# Shaping a nanobody against an S4 domain protein

Target, an RNA-binding S4 domain-containing protein from Actinomycetes: MTAPAEADSAPVRIDVWVWAVRLVKTRTLAGEACKAGHVKLNGQAVKPSQTVVPGDRVRVWVEHREHDVEVVRTIRKRVGAAVAATCYIDHSPPPPPKEILLSMPRRDRGTGRPTKKERREIDRLQGRR

Starting nanobody: EVQLVESGGGVVQPGGSLRLSCAASGSISSNYHMAWYRQAPGKQRELVALITSSGRIHSADSVKGRFTISRVNAKDTVYLQMNSLRPEDTALYYCYMRDLSSGPQYDYWGQGTLVTVSS

The target site combines strand residues, including Leu41, Gly55, Asp56 and Glu70, with loop residues such as Pro11, Asn42, Gln44, Thr51, Val53, Pro54 and Val72. Numbering runs sequentially along each chain, following no antibody scheme.

All structures and outcomes here are computed predictions, not measurements. Each trial makes replacements in the binder, working from the running best, which is initially the starting nanobody.

## The CDR loops across the site

Is the Leu100→Phe variant predicted to be the better binder? No, it is predicted comparable and is not kept. Either side chain at this CDR3 position rests against target Asn42, so the ring appears to add little, although binder His58 gains contact with target Pro54.

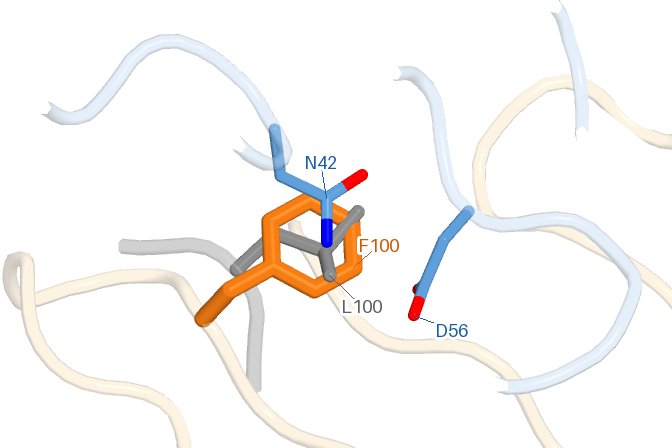
Leu100→Phe beside target Asn42 and Asp56, with the old side chain gray, the new one orange and target residues blue. Throughout, dashed lines are the polar contacts of just the one model drawn; only those that persist from model to model count as bonds in the text.

Do Leu50→Gln and His58→Asp, both in CDR2, improve or worsen binding? They greatly worsen predicted binding. In the running best, Leu50 touches target Pro54, while His58 lies against target Gly55, Glu70 and Val72 and hydrogen-bonds to Glu70. The variant has no reliable placement. Aspartate may repel Glu70, and glutamine may suit proline poorly, but the trial cannot separate these effects.

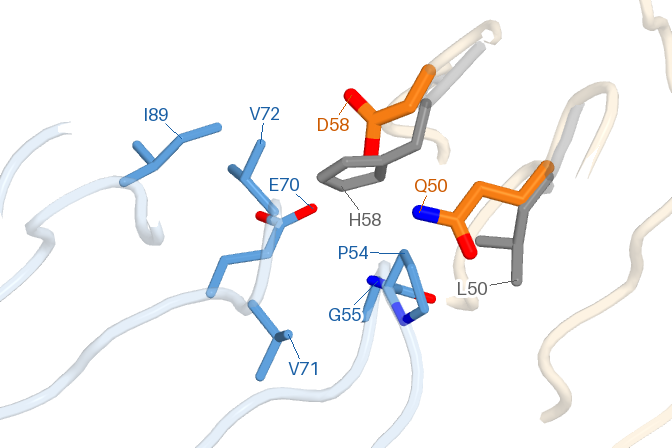
Leu50→Gln and His58→Asp, overlaid on the earlier pose, near target Pro54, Glu70 and Val72.

Is the variant with His33→Gln and Arg98→Thr expected to keep, gain or lose binding? It is expected to lose a great deal. His33 in CDR1 hydrogen-bonds to target Asp56 and the Gly55 backbone. Arg98 in CDR3 forms a salt bridge with target Asp56, hydrogen-bonds to Thr51 and leans on Val53. Disturbing both partners of Asp56 may explain why no convincing complex emerges.

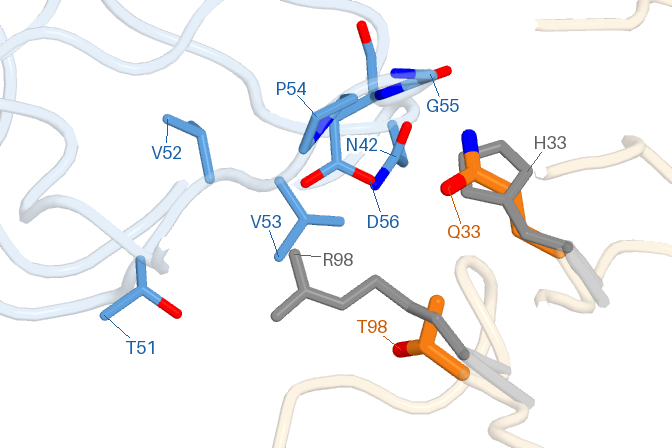
His33→Gln and Arg98→Thr, overlaid on the earlier pose, near target Thr51, Gly55 and Asp56.

How does Arg98→Pro affect the bound state? The modelled bound state is strongly destabilised, leaving the binder's position uncertain. Proline offers no charge for target Asp56 and no hydrogen-bond donor for Thr51, and its ring may also distort the base of CDR3.

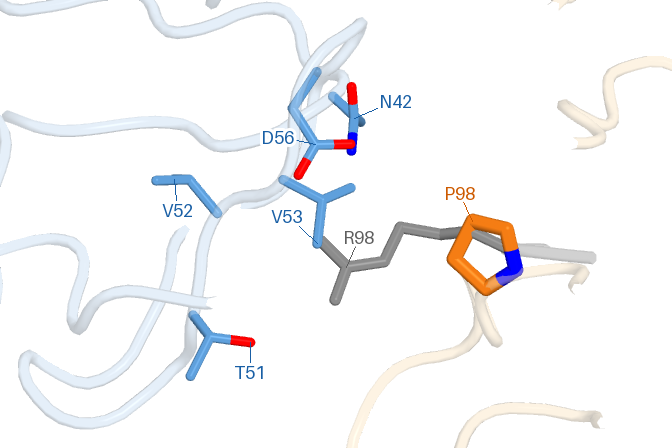
Arg98→Pro, overlaid on the earlier pose, near target Thr51, Val53 and Asp56.

How does the variant with His58→Leu, Arg98→Phe and Leu100→Gln fare against the running best? It fares far worse in the prediction, with no dependable pose. Leucine cannot reproduce the hydrogen bond to target Glu70, nor phenylalanine the salt bridge to Asp56, and glutamine changes the surface facing Asn42. Any of these could contribute.

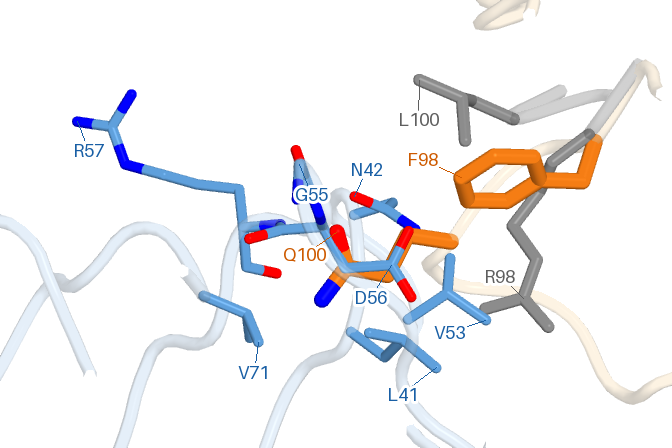
Arg98→Phe and Leu100→Gln, overlaid on the earlier pose, near target Asn42, Val53 and Asp56.

Is His33→Tyr harmful or helpful to the complex? It is predicted to be very harmful. Histidine sits against target Gly55 and Asp56, where the longer tyrosine may not fit. Crowding remains an inference, because the variant's contacts cannot be established.

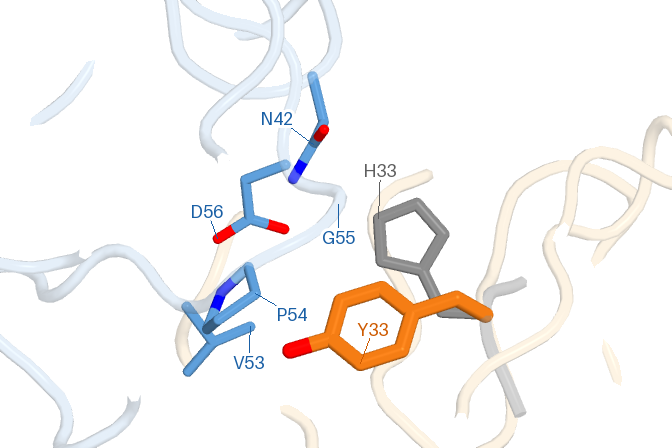
His33→Tyr, overlaid on the earlier pose, near target Gly55 and Asp56.

## CDR2 and the surface around target Glu70

Is the His58→Phe variant predicted to be the better binder? Yes, and it becomes the running best. Phenylalanine gives up histidine's hydrogen bond to target Glu70 and covers Pro54, Gly55 and Val72, a largely nonpolar patch that plausibly suits its ring.

The pose also shifts. Binder Tyr37 reaches target Pro11, binder Leu50 reaches target Val53, and binder Leu47 forms a backbone hydrogen bond with target Asp8. Meanwhile, binder His33 loses its hydrogen bonds and binder Thr52 leaves target Gly55. The gain may therefore reflect the whole rearrangement.

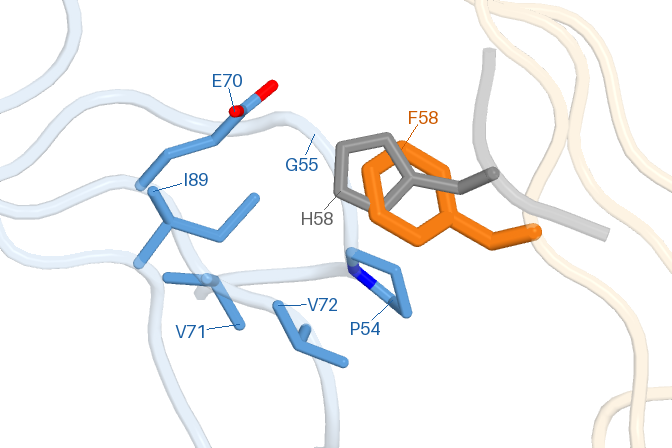
His58→Phe beside target Pro54, Gly55, Glu70 and Val72.

Does Arg56→Ser improve or worsen binding? It sharply worsens predicted binding, and the binder finds no clear placement. Arg56 in CDR2 forms a salt bridge with target Glu70, which short, neutral serine cannot replace. That bridge may matter especially now that position 58 offers Glu70 no hydrogen bond.

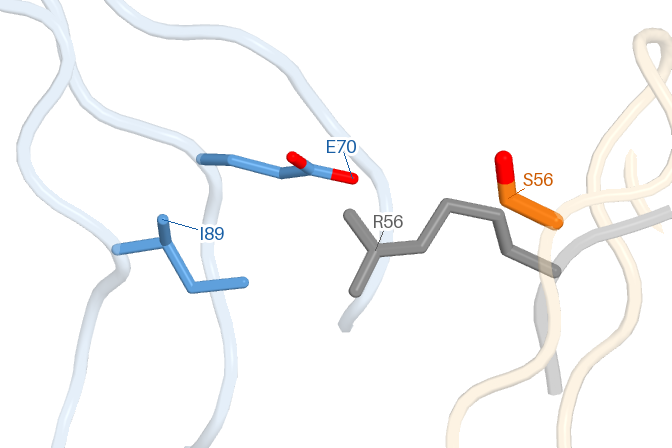
Arg56→Ser beside target Glu70 and Ile89.

## CDR3 and its neighbours, from target Asn42 to Asp56

Is the variant with Tyr96→Phe, Arg98→Tyr and Leu100→Val expected to keep, gain or lose binding? A large loss is expected. Tyr96 lies against target Pro11 and Val53, while Leu100 only grazes Asn42 and Asp56. Their replacements are fairly conservative, so removing the charge at binder position 98 is the likeliest cause, though there is no trustworthy structure to check.

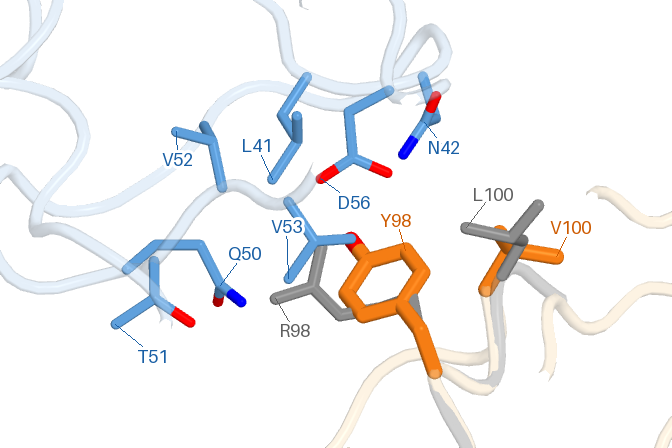
Arg98→Tyr and Leu100→Val, overlaid on the earlier pose, near target Asn42, Thr51 and Asp56.

How would you characterise the impact of His33→Arg, Arg56→Asn and Arg98→Leu on the bound state? The computed bound state is severely destabilised and poorly defined. The replacements remove the salt-bridge partners of target Glu70 and Asp56. A new arginine at binder position 33, where histidine only brushes the target, does not rescue the combination, suggesting that the location of a charge matters.

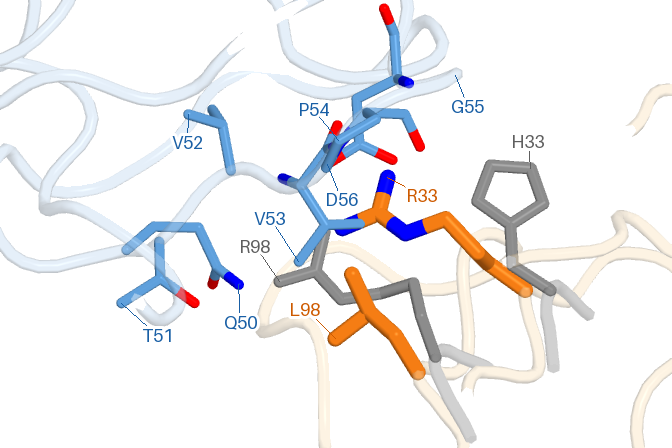
His33→Arg and Arg98→Leu, overlaid on the earlier pose, near target Thr51, Val53 and Asp56.

How does the variant with Ser102→Thr and Gly103→Ser fare? It fares better in the prediction, and both replacements join Phe58 in the running best. Ser102 has no lasting contact, whereas Thr102 hydrogen-bonds through its backbone to target Gln44. Position 103 skims that residue before and after. Binder Gln105 gains contact with target Gln44 and a hydrogen bond to the Leu41 backbone, and binder His33 regains its bond to target Asp56. Together, the more conformationally restricted residues may steady CDR3.

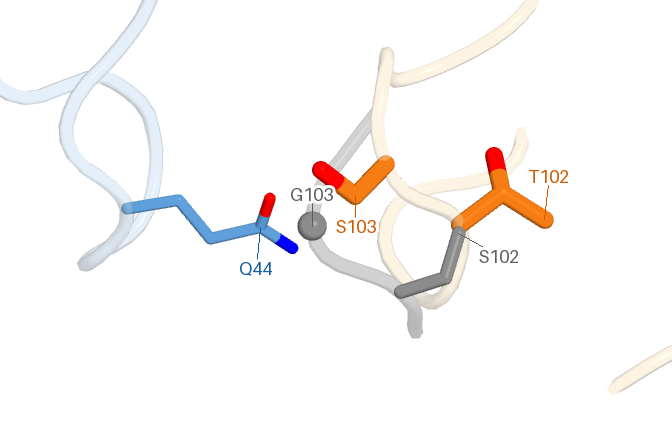
Ser102→Thr and Gly103→Ser beside target Gln44.

Are Arg98→Lys, Leu100→Phe and Tyr106→Lys harmful or helpful to the complex? They are predicted to be helpful, and all are carried forward. Lys98 loses the hydrogen bond to the side chain of target Thr51 but keeps the bond to its backbone, the Val53 contact and the Asp56 salt bridge. Where Leu100 makes only glancing contact, Phe100 nestles against target Asn42 and bonds through its backbone to Gln44. Neither residue at 106 engages the target consistently. No single replacement earns the credit, and Phe100 alone is about neutral in the starting design.

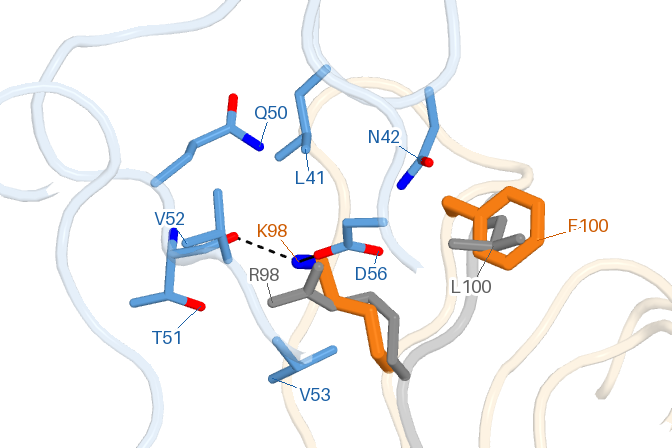
Arg98→Lys and Leu100→Phe beside target Asn42, Thr51, Val53 and Asp56.

## CDR3 and CDR2 along target Thr51 to Pro54

Is the Asp107→Ile variant predicted to be the better binder? No, it is predicted worse. Asp107 in CDR3 hydrogen-bonds to target Thr51, while isoleucine merely skims Gln50 and Thr51. Such light contact apparently fails to repay the lost bond.

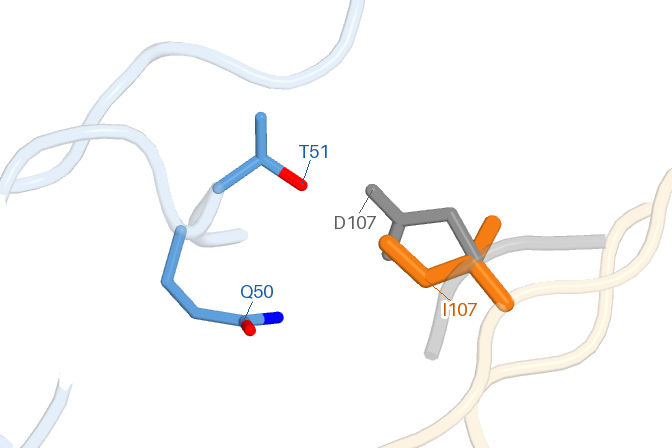
Asp107→Ile beside target Gln50 and Thr51.

Do Tyr96→Ser and Lys98→Asn improve or worsen binding? They make predicted binding much worse, with no credible docking arrangement. Serine removes the ring that covers target Pro11 and Val53, and asparagine removes the charge that pairs with Asp56. Either loss, or both, could be responsible.

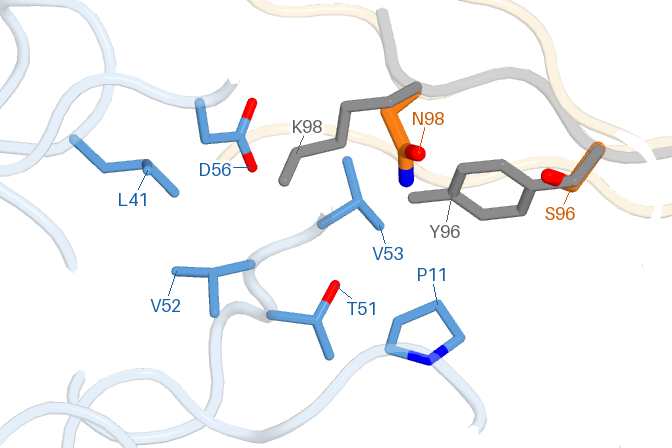
Tyr96→Ser and Lys98→Asn, overlaid on the earlier pose, near target Pro11, Val53 and Asp56.

Is the variant with Phe58→Ile and Thr102→Leu expected to keep, gain or lose binding? It is expected to lose binding. Ile58 retains target Pro54 but misses Gly55 and Val72, and Leu102 lacks the backbone hydrogen bond to target Gln44. Binder Tyr37, Leu50 and Tyr96 also lose contact with target Ala10, Val53 and Pro11, respectively. A flat ring seems to span its patch better than a branched chain, although position 102 may share the blame.

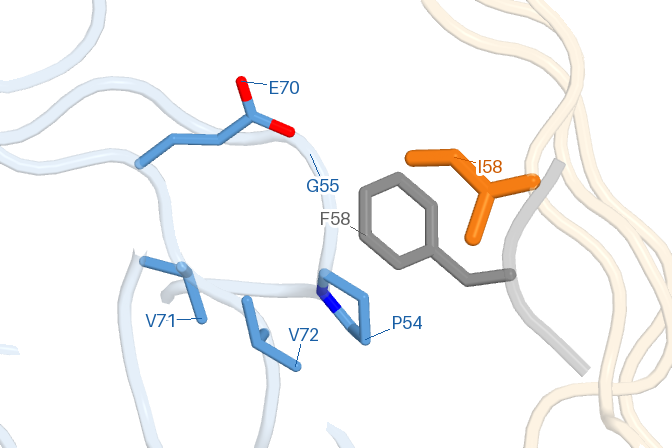
Phe58→Ile beside target Pro54, Gly55 and Val72.

How does the variant with Leu50→Trp, Lys98→Thr and Pro104→Asn fare? It is predicted to fare far worse and cannot be placed reliably. Threonine cannot maintain the salt bridge to target Asp56, and tryptophan may crowd target Val53 and Pro54, where leucine fits. Pro104 scarcely meets target Gln50 but could help shape CDR3.

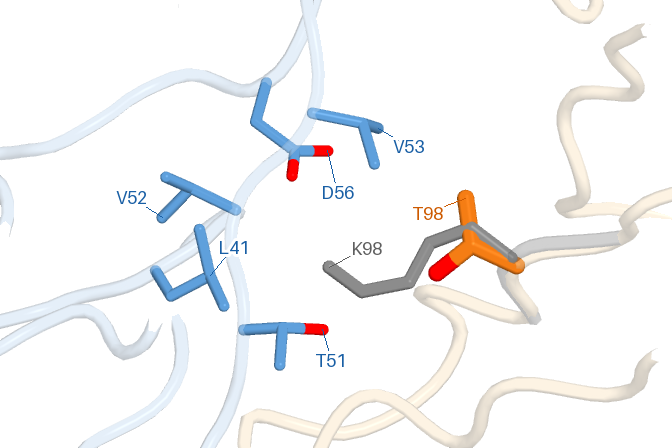
Lys98→Thr, overlaid on the earlier pose, near target Thr51, Val53 and Asp56.

## The whole interface

The overall best design carries His58→Phe, Arg98→Lys, Leu100→Phe, Ser102→Thr, Gly103→Ser and Tyr106→Lys. Its interface is confidently modelled, and it is predicted to be far better than the start.

Its sequence: EVQLVESGGGVVQPGGSLRLSCAASGSISSNYHMAWYRQAPGKQRELVALITSSGRIFSADSVKGRFTISRVNAKDTVYLQMNSLRPEDTALYYCYMKDFSTSPQKDYWGQGTLVTVSS

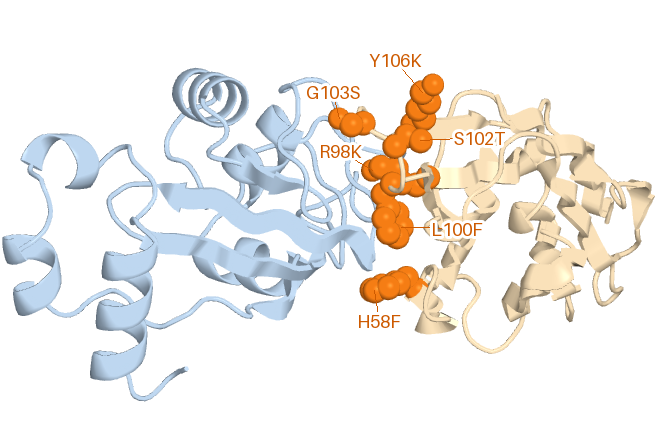
The final complex, with the target pale blue, the binder pale orange and side chains that differ from the start as orange spheres.

The predictions favor long, positive side chains facing the target's acids: Arg56 for target Glu70, and lysine or arginine at 98 for target Asp56. They also favor nonpolar packing, with Phe58 over target Pro54, Gly55 and Val72, Leu50 against target Val53 and Pro54, and the binder's Tyr37, Tyr96 and Trp109 around target Pro11.

Hydrogen bonds complete the modelled interface: His33 to target Asp56, Asp107 to target Thr51, Gln105 to target Leu41 and Asn42, and the backbones of Phe100 and Thr102 to target Gln44.

Single replacements argue against tyrosine at 33, serine at 56, proline at 98 and isoleucine at 107. Every variant without a positive charge at 98 is predicted far worse, though most carry other changes too. The case against replacing Leu50, shrinking Tyr96 or removing the ring at 58 is less certain, because it rests entirely on combined replacements.